# Side-chain changes in a minibinder against a Bacteroidota PARP-type domain

A surface made largely of loops poses an awkward chemical problem. Here prolines and glycines left backbone groups in need of hydrogen-bond partners, while an acidic stretch lay close to methionines and aromatic rings. The target was a PARP-type domain-containing protein from Bacteroidota, possibly a single domain of it, and the binder was a helical protein of 92 residues.

Target sequence: MMPPICCICDEDFEPGKGGLIYFVEDEEDKIANQRLRQPGFVGHPPNAFWFCAKHYTKAKKISHLTKHEAFSILKQK

Starting binder sequence: SKSERAYYKRFLRGMKKLVEELGLDPDLVDRLEKAAEEEDYEKAARVASKLLDQFVAKKEELVKEGKLDDETREKILNIIQYLEAWRYYYPQ

Predicted structure:
Amino acid sequence: MMPPICCICDEDFEPGKGGLIYFVEDEEDKIANQRLRQPGFVGHPPNAFWFCAKHYTKAKKISHLTKHEAFSILKQK
Amino acid sequence: SKSERAYYKRFLRGMKKLVEELGLDPDLVDRLEKAAEEEDYEKAARVASKLLDQFVAKKEELVKEGKLDDETREKILNIIQYLEAWRYYYPQ
């Protein structure tokens, strides 16, 4: 299970003060998500990430990117 | 580490508070926490599914009655996202 802990700063947050963002599936994500829908498979969507209030707004604006593209931007380089 | 779930206590406390405010079942929150702490993920997913049904039904009720404010909607939405994440541990 993916706990509601911000993937940028490792802080939890109150409900309503952040959110879960699904980035666009790359090919590996599509395969993994297809497997997760099958009986007996467990895990989490590899394109889904939690963000606290500080990081959620920027992440949402770029949710049209894949996870790799988005995190390249979000890593503050 | 087996205490990593303890590090999102603000979310869990906020969820339990909202369950109480909305007249839902706060024992389900306690049972979810206990099942997760015991690493009984199949049970945690079953409990989360029950709580999810309560939140979905309450959200629909509040929408129909025109009583769902933006703040409460955002809280419910995040809680639904969290409870849905447990379903990936419950075999279909």

All structures and outcomes were computed, and none was confirmed by experiment. Each design was made by changing the running best, initially the starting binder, and was compared with it.

## 1. Three positions in helix 1

R10→N + F11→M + G14→L altered the binder's first helix. R10 had formed salt bridges with target E11 and D12, F11 had lain against target P4, F13 and P15, and G14 had only grazed P15.

The combination was predicted to weaken binding greatly, and no reliable pose emerged. Losing a positive charge and an aromatic ring may both have mattered, but the changes could not be separated.

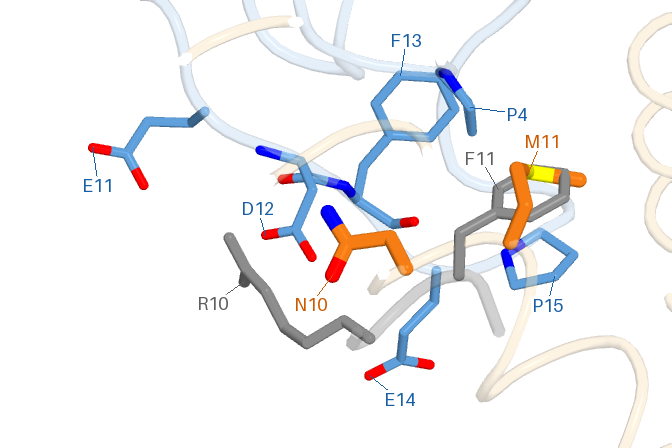
R10→N and F11→M, laid onto the earlier pose near target P4, E11, D12, F13 and P15, with old side chains gray, new ones orange and target residues blue. Here and below, any dashes link polar atoms that lie close in one sampled model; only those that persist from model to model count as bonds in the text.

## 2. The early loop and helix 4

In Y8→N + N78→H + W86→H, binder Y8 had rested on target P3, P4 and I5, and W86 on target M1. N78 had touched target P15 and hydrogen-bonded to the backbone of G16 and G18.

Predicted binding weakened sharply, leaving the complex without a trustworthy arrangement. Trading large rings for smaller polar groups may have uncovered the target's nonpolar N-terminus.

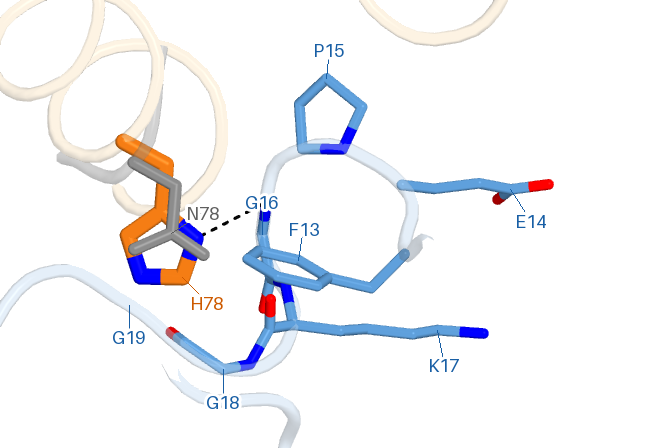
N78→H beside target P15, G16 and G18.

## 3. Helices 3 and 4

Y41→F + N78→T + A85→I revisited binder N78, with its hydrogen bonds to the backbone of target G16 and G18. Y41 had made no lasting contact, and A85 had just reached target M1 and M2.

This design was predicted to strengthen binding and became the running best, carrying all three changes forward. T78 kept the G16 bond, lost the G18 bond and touched target P15 and W50. I85 settled against target M2, L20 and W50, binder Y89 gained contact with target G43, and F41 stayed off the interface. The added branched side chains plausibly covered the hydrophobic surface around W50 better, although no change was tested alone.

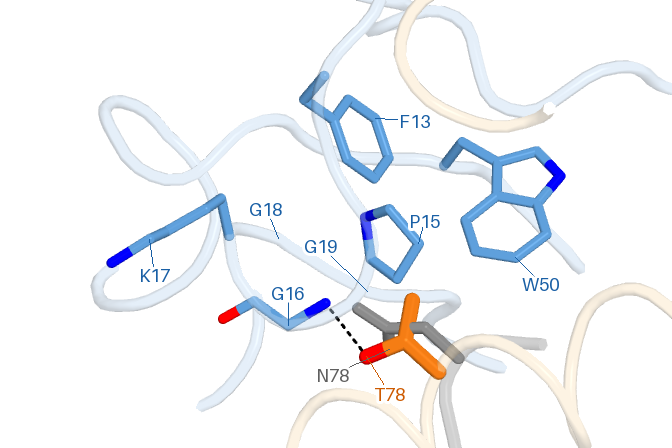
N78→T with target P15, G16, G18 and W50.

## 4. The end of helix 4

Before I85→V + Y88→Q + Y89→R, binder I85 had met target M2, L20 and W50, and Y88 had covered target L36, H44 and P45. Y89 had touched target M1 and G43 and bonded to the M1 backbone.

A large weakening of binding was predicted. V85 reached only M1, Q88 exchanged the tyrosine's packing for a hydrogen bond to target Y22, and R89 kept its neighbors but lost the backbone bond. The new polar contact apparently could not repay the lost nonpolar coverage.

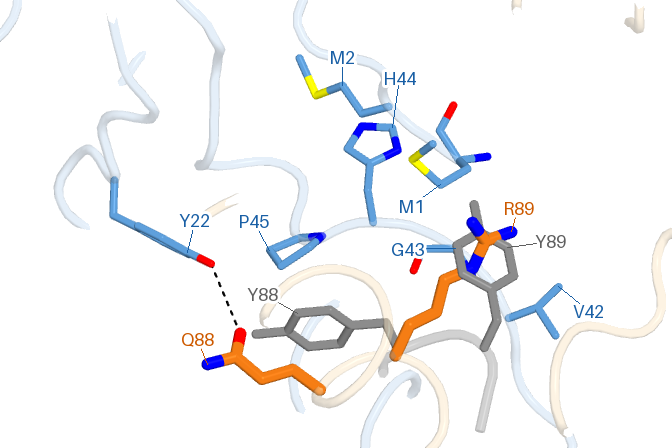
Y88→Q and Y89→R among target M1, Y22, G43, H44 and P45.

## 5. The hydroxyl at position 8

Y8→F removed only the hydroxyl from a binder ring that had lain on target P3 and P4.

Binding was predicted to weaken severely, with no dependable pose. The contacts did not explain this, since the hydroxyl had shown no hydrogen bond to the target.

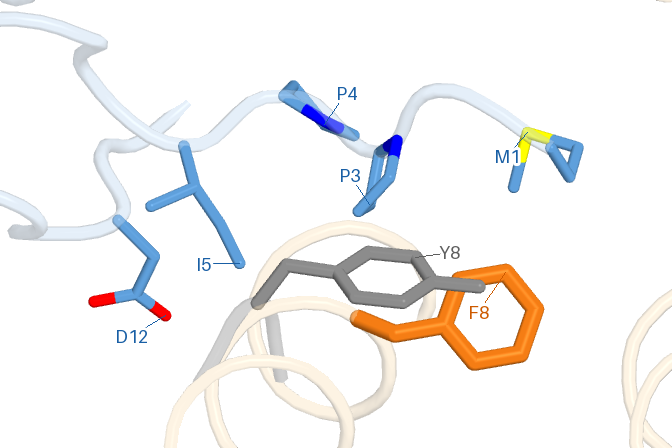
Y8→F, laid onto the earlier pose beside target P3, P4 and I5.

## 6. Positions 9, 81 and 85

K9→E + Q81→S + I85→K replaced binder K9, whose backbone had bonded to target D12; Q81, which had bonded to the backbone of target L20; and I85, which had touched target M2, L20 and W50.

The prediction was for much weaker binding, and the binder found no convincing position. Each change had a possible cost: glutamate brought negative charge near an acidic loop, serine had less reach than glutamine, and lysine put a charge on a hydrophobic patch.

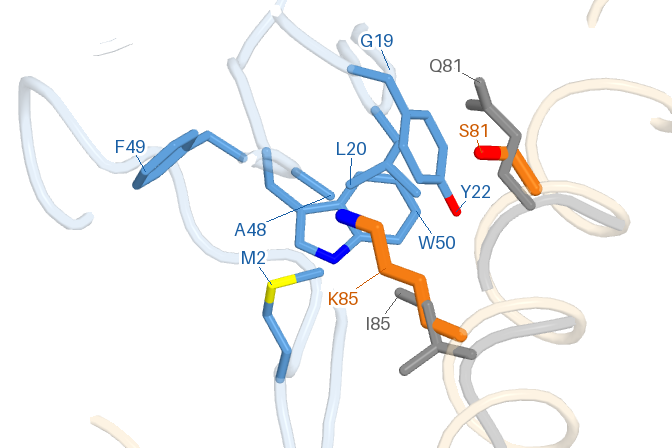
I85→K and Q81→S, laid onto the earlier pose near target M2, L20 and W50.

## 7. Positions 8, 81 and 88

Y8→F + Q81→Y + Y88→V affected the binder's contacts with target P3 and P4, the L20 backbone, and the L36, H44 and P45 patch, respectively.

These changes were predicted to weaken binding markedly and gave no reliable pose. Because Y8→F had done as much alone, little could be learned about the other two.

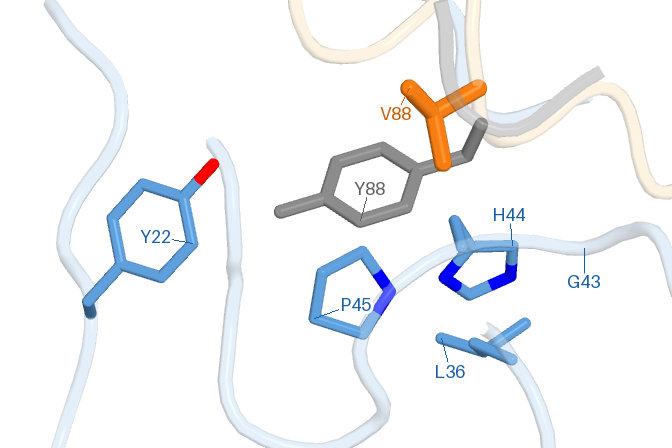
Y88→V, laid onto the earlier pose near target L36, H44 and P45.

## 8. Positions 11, 75 and 85

F11→Y + K75→R + I85→V made three conservative substitutions. Binder F11 had contacted target P4, F13 and P15, K75 had leaned on P15, and I85 had met target M2, L20 and W50.

Modelled binding weakened greatly, and the pose became uncertain. A hydroxyl in the nonpolar surroundings of position 11, or a shorter reach at 85, might have been responsible.

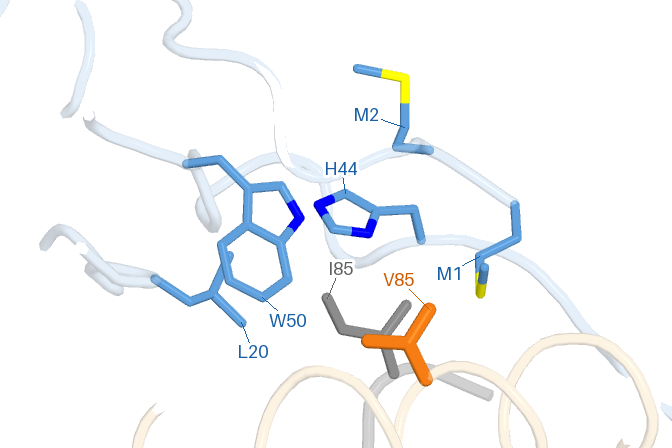
I85→V with target M1, M2, L20 and W50.

## 9. Leucine at position 10

R10→L replaced a binder arginine that had formed a salt bridge and backbone hydrogen bonds with target D12 while resting against D12 and F13.

On its own, this was predicted to weaken binding drastically, without a credible pose. Leucine offers neither charge nor side-chain hydrogen bonds, and probably suited the acidic loop poorly.

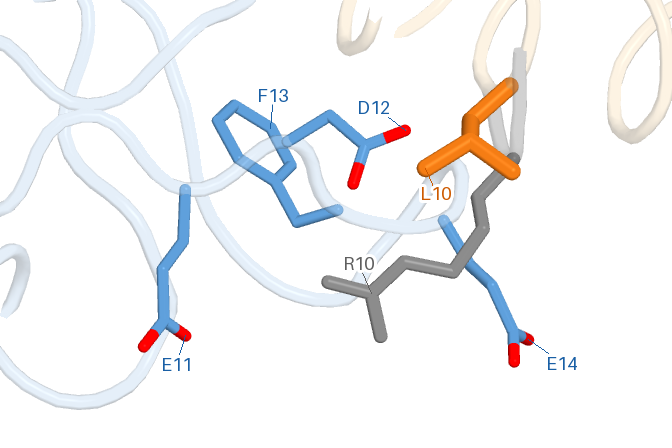
R10→L, laid onto the earlier pose beside target E11, D12, F13 and E14.

## 10. Lysine at position 10

R10→K exchanged the same binder arginine, the partner of target D12 and F13, for the other strongly basic residue.

Predicted binding was essentially unchanged, and the running best kept R10. K10 retained a hydrogen bond from its backbone to D12 and lay along target D12, F13 and E14, while binder Y88 lost target L36. No salt bridge appeared. Together with the leucine result, this suggested that a long, positive side chain mattered more than a particular ion pair.

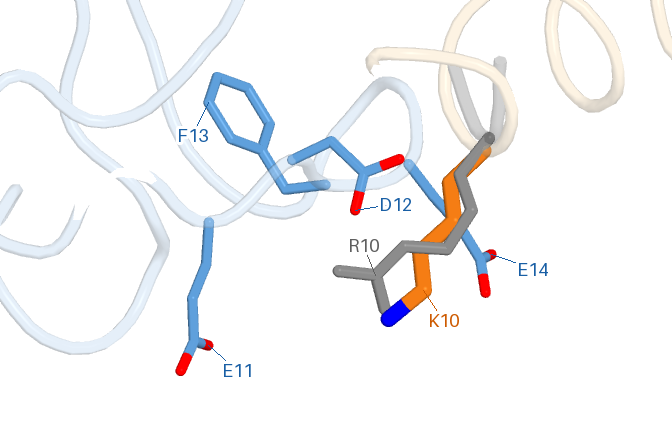
R10→K beside target E11, D12, F13 and E14.

## 11. Position 75

K75→F put a ring into helix 4 where the binder's lysine had leaned on target P15.

The change was predicted to weaken binding substantially, and no firm pose remained. Aromatic rings often pack well on proline, so the contacts offered no clear explanation; this one may have fitted the local geometry badly.

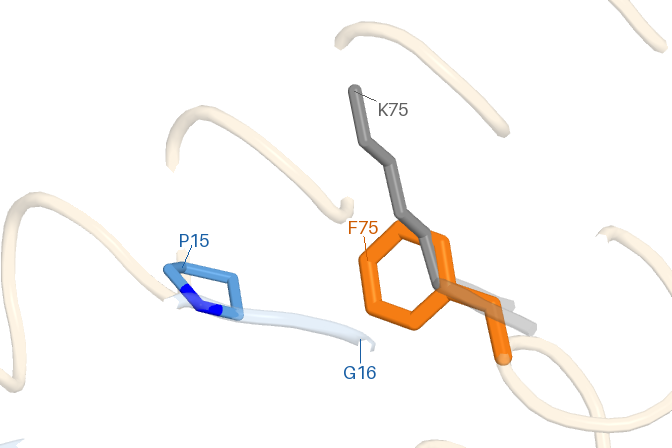
K75→F near target P15 and G16.

## 12. Position 79

I79→E substituted an acid for another binder residue that had touched target P15.

Far weaker binding was predicted, with the binder's placement unresolved. A carboxylate is costly to strip of water, and a proline ring could probably offer it nothing in return.

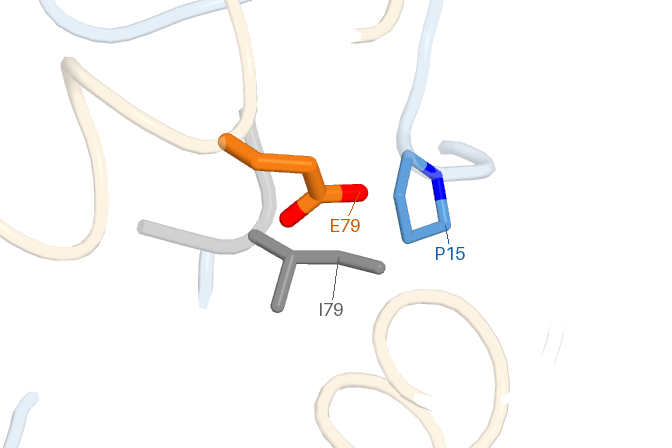
I79→E beside target P15.

## 13. Positions 8, 75 and 86

Y8→I + K75→I + W86→V introduced branched hydrophobic residues where the binder had touched target P3 and P4, P15, and M1, respectively.

The set was predicted to weaken binding considerably. I75 and V86 kept their partners, but I8 moved to target M2 and P3, and binder Y7 engaged target P3 and P4. Binder K9 and R10 lost their backbone hydrogen bonds with target D12, suggesting that this segment had slipped along the target.

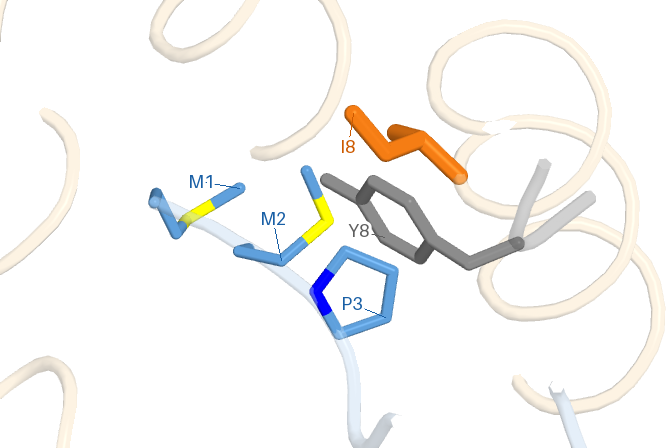
Y8→I near target M1, M2 and P3, with the old binder laid onto the new pose.

## 14. Positions 8, 78 and 92

In Y8→F + T78→V + Q92→F, binder Y8 had touched target P3 and P4, whereas Q92 had no steady partner. T78 had touched target P15 and W50 and bonded to the G16 backbone.

Again the computed binding weakened steeply, with no reliable pose. Valine lacks threonine's hydrogen-bonding hydroxyl, but Y8→F could have accounted for the result by itself.

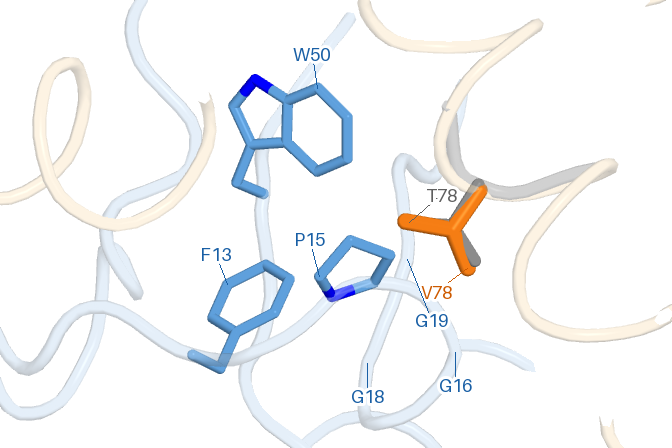
T78→V, laid onto the earlier pose near target P15, G16 and W50.

## 15. Lysine at position 8

Y8→K replaced the binder ring on target P3 and P4 with a flexible, charged chain.

The predicted effect on binding was negligible, and the change was not kept. K8 turned to the acidic loop, bonding to the backbone of target D10 and touching D12. Binder F11 gained target E14 and Q92 gained P39, while binder Y7 lost target I5 and I85 lost M2. The new contacts may have offset the lost packing. Position 8 thus needed neither a ring nor a phenolic hydroxyl, which left the phenylalanine result unexplained.

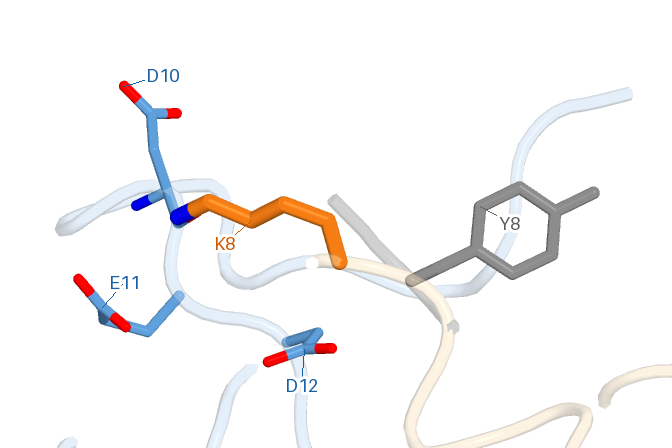
Y8→K near target D10, E11 and D12, with the old binder laid onto the new pose.

## 16. The loop after helix 4

Y90→I changed a binder residue that had made no persistent contact with the target.

It was predicted to strengthen binding, and this design became the running best. I90 only brushed target V42, while binder I85 lost target W50 and Y88 lost L36. These contacts did not explain the gain, which may have come indirectly from how the binder's tail sat.

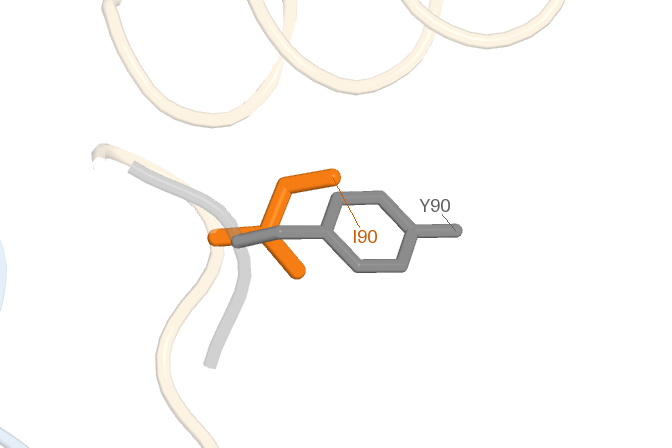
Y90→I, with no target residue close enough to be drawn.

## 17. Positions 8, 11 and 82

Y8→R + F11→L + Y82→M removed three binder rings that had all touched target P4. Y8 had also met target P3 and I5, F11 had met F13 and P15, and Y82 had met W50.

Binding was predicted to weaken profoundly, and no pose could be trusted. Dismantling the whole aromatic cluster around P4 was a plausible cause.

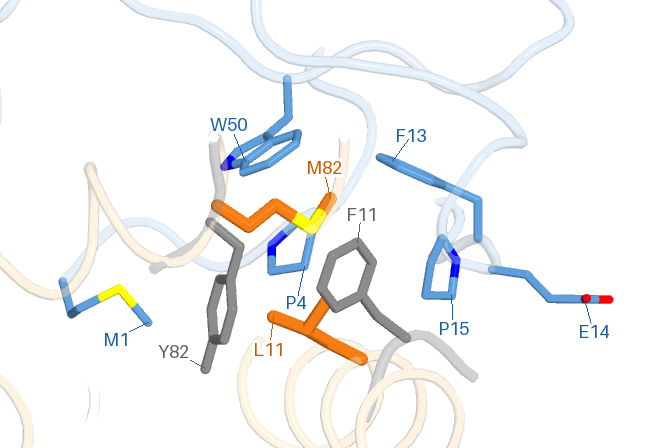
F11→L and Y82→M, laid onto the earlier pose among target P4, F13, P15 and W50.

## 18. Positions 9, 85 and 88

Before K9→A + I85→P + Y88→F, the backbone of binder K9 had bonded to target D12, and I85 had touched target M2 and L20. Y88 had covered target G43, H44 and P45, with a backbone bond to G43.

This design was predicted to weaken binding, though less drastically than the other losses. A9 and F88 preserved the backbone bonds, and F88 touched target L36 and P45. P85 shifted to target M1 and H44, binder Y82 gained M1, and Y89 lost a hydrogen bond to H44. Proline may have distorted helix 4 as well as leaving L20 less covered.

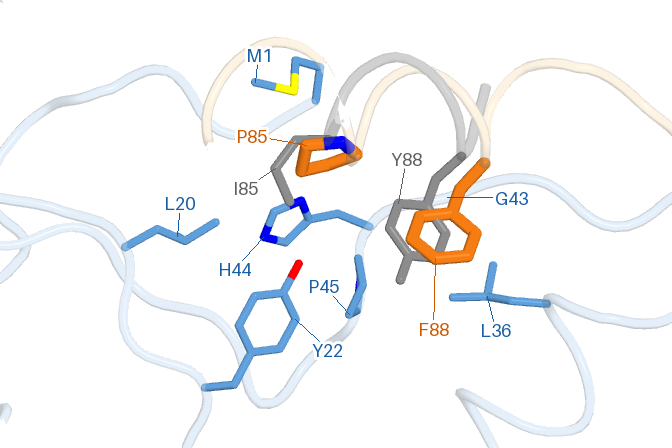
Y88→F and I85→P among target M1, L20, L36, H44 and P45.

## 19. Positions 9, 11 and 88

K9→N + F11→Y + Y88→D altered binder residues that had engaged, in turn, target D12; P4, F13 and P15; and G43, H44 and P45.

A major weakening of binding was predicted, without a settled pose. Aspartate probably replaced the ring at 88 poorly. F11→Y had now appeared in two much weaker designs, though never alone.

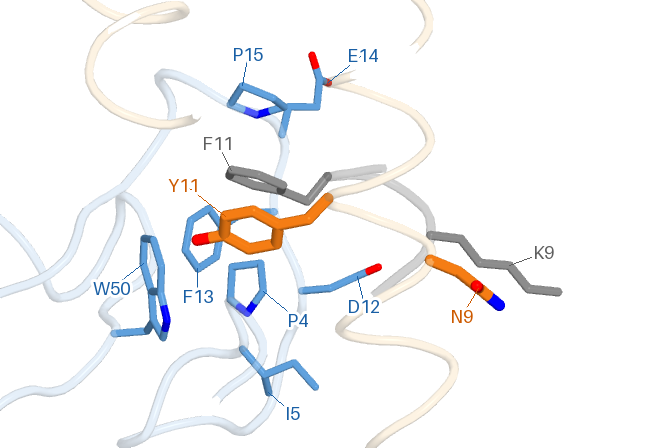
F11→Y and K9→N, laid onto the earlier pose near target P4, D12, F13 and P15.

## The resulting binder

The best design overall was design 16, carrying Y41→F + N78→T + A85→I + Y90→I. It had a confidently modelled interface and was predicted to bind far more strongly than the starting binder.

Final binder sequence: SKSERAYYKRFLRGMKKLVEELGLDPDLVDRLEKAAEEEDFEKAARVASKLLDQFVAKKEELVKEGKLDDETREKILTIIQYLEIWRYYIPQ

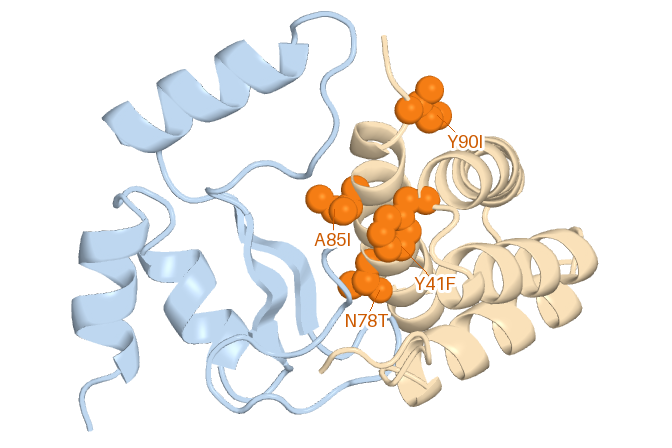
The whole final complex, with the target pale blue, the binder pale orange and side chains that differ from the start as orange spheres.

## What the predictions favored

Two binder segments carried the interface. In the first, the predictions favored arginine or lysine at 10, facing the target's acidic loop, and retained backbone bonds from positions 9 to 11 to target D12 and F13. Position 8 accepted tyrosine on the target's prolines or lysine toward the acidic loop. Phenylalanine at 11 stayed between target P4 and P15, though its replacements were only tested in combination.

Along helix 4, the favored design placed K75 and nonpolar I79 on target P15, and used T78 and Q81 to hydrogen-bond to the backbone of target G16 and L20. It covered the target's nonpolar surface with Y82 on P4 and W50, I85 on M2 and L20, W86 and Y89 on M1, and Y88 on G43 to P45. Beyond the helix, isoleucine was preferred to tyrosine at 90.

The clearest things to avoid were phenylalanine at 8 or 75, leucine at 10 and glutamate at 79, each predicted to weaken binding greatly on its own. Combined changes also argued, less directly, against shortening or charging position 85, putting proline there, or stripping the aromatic rings from the interface.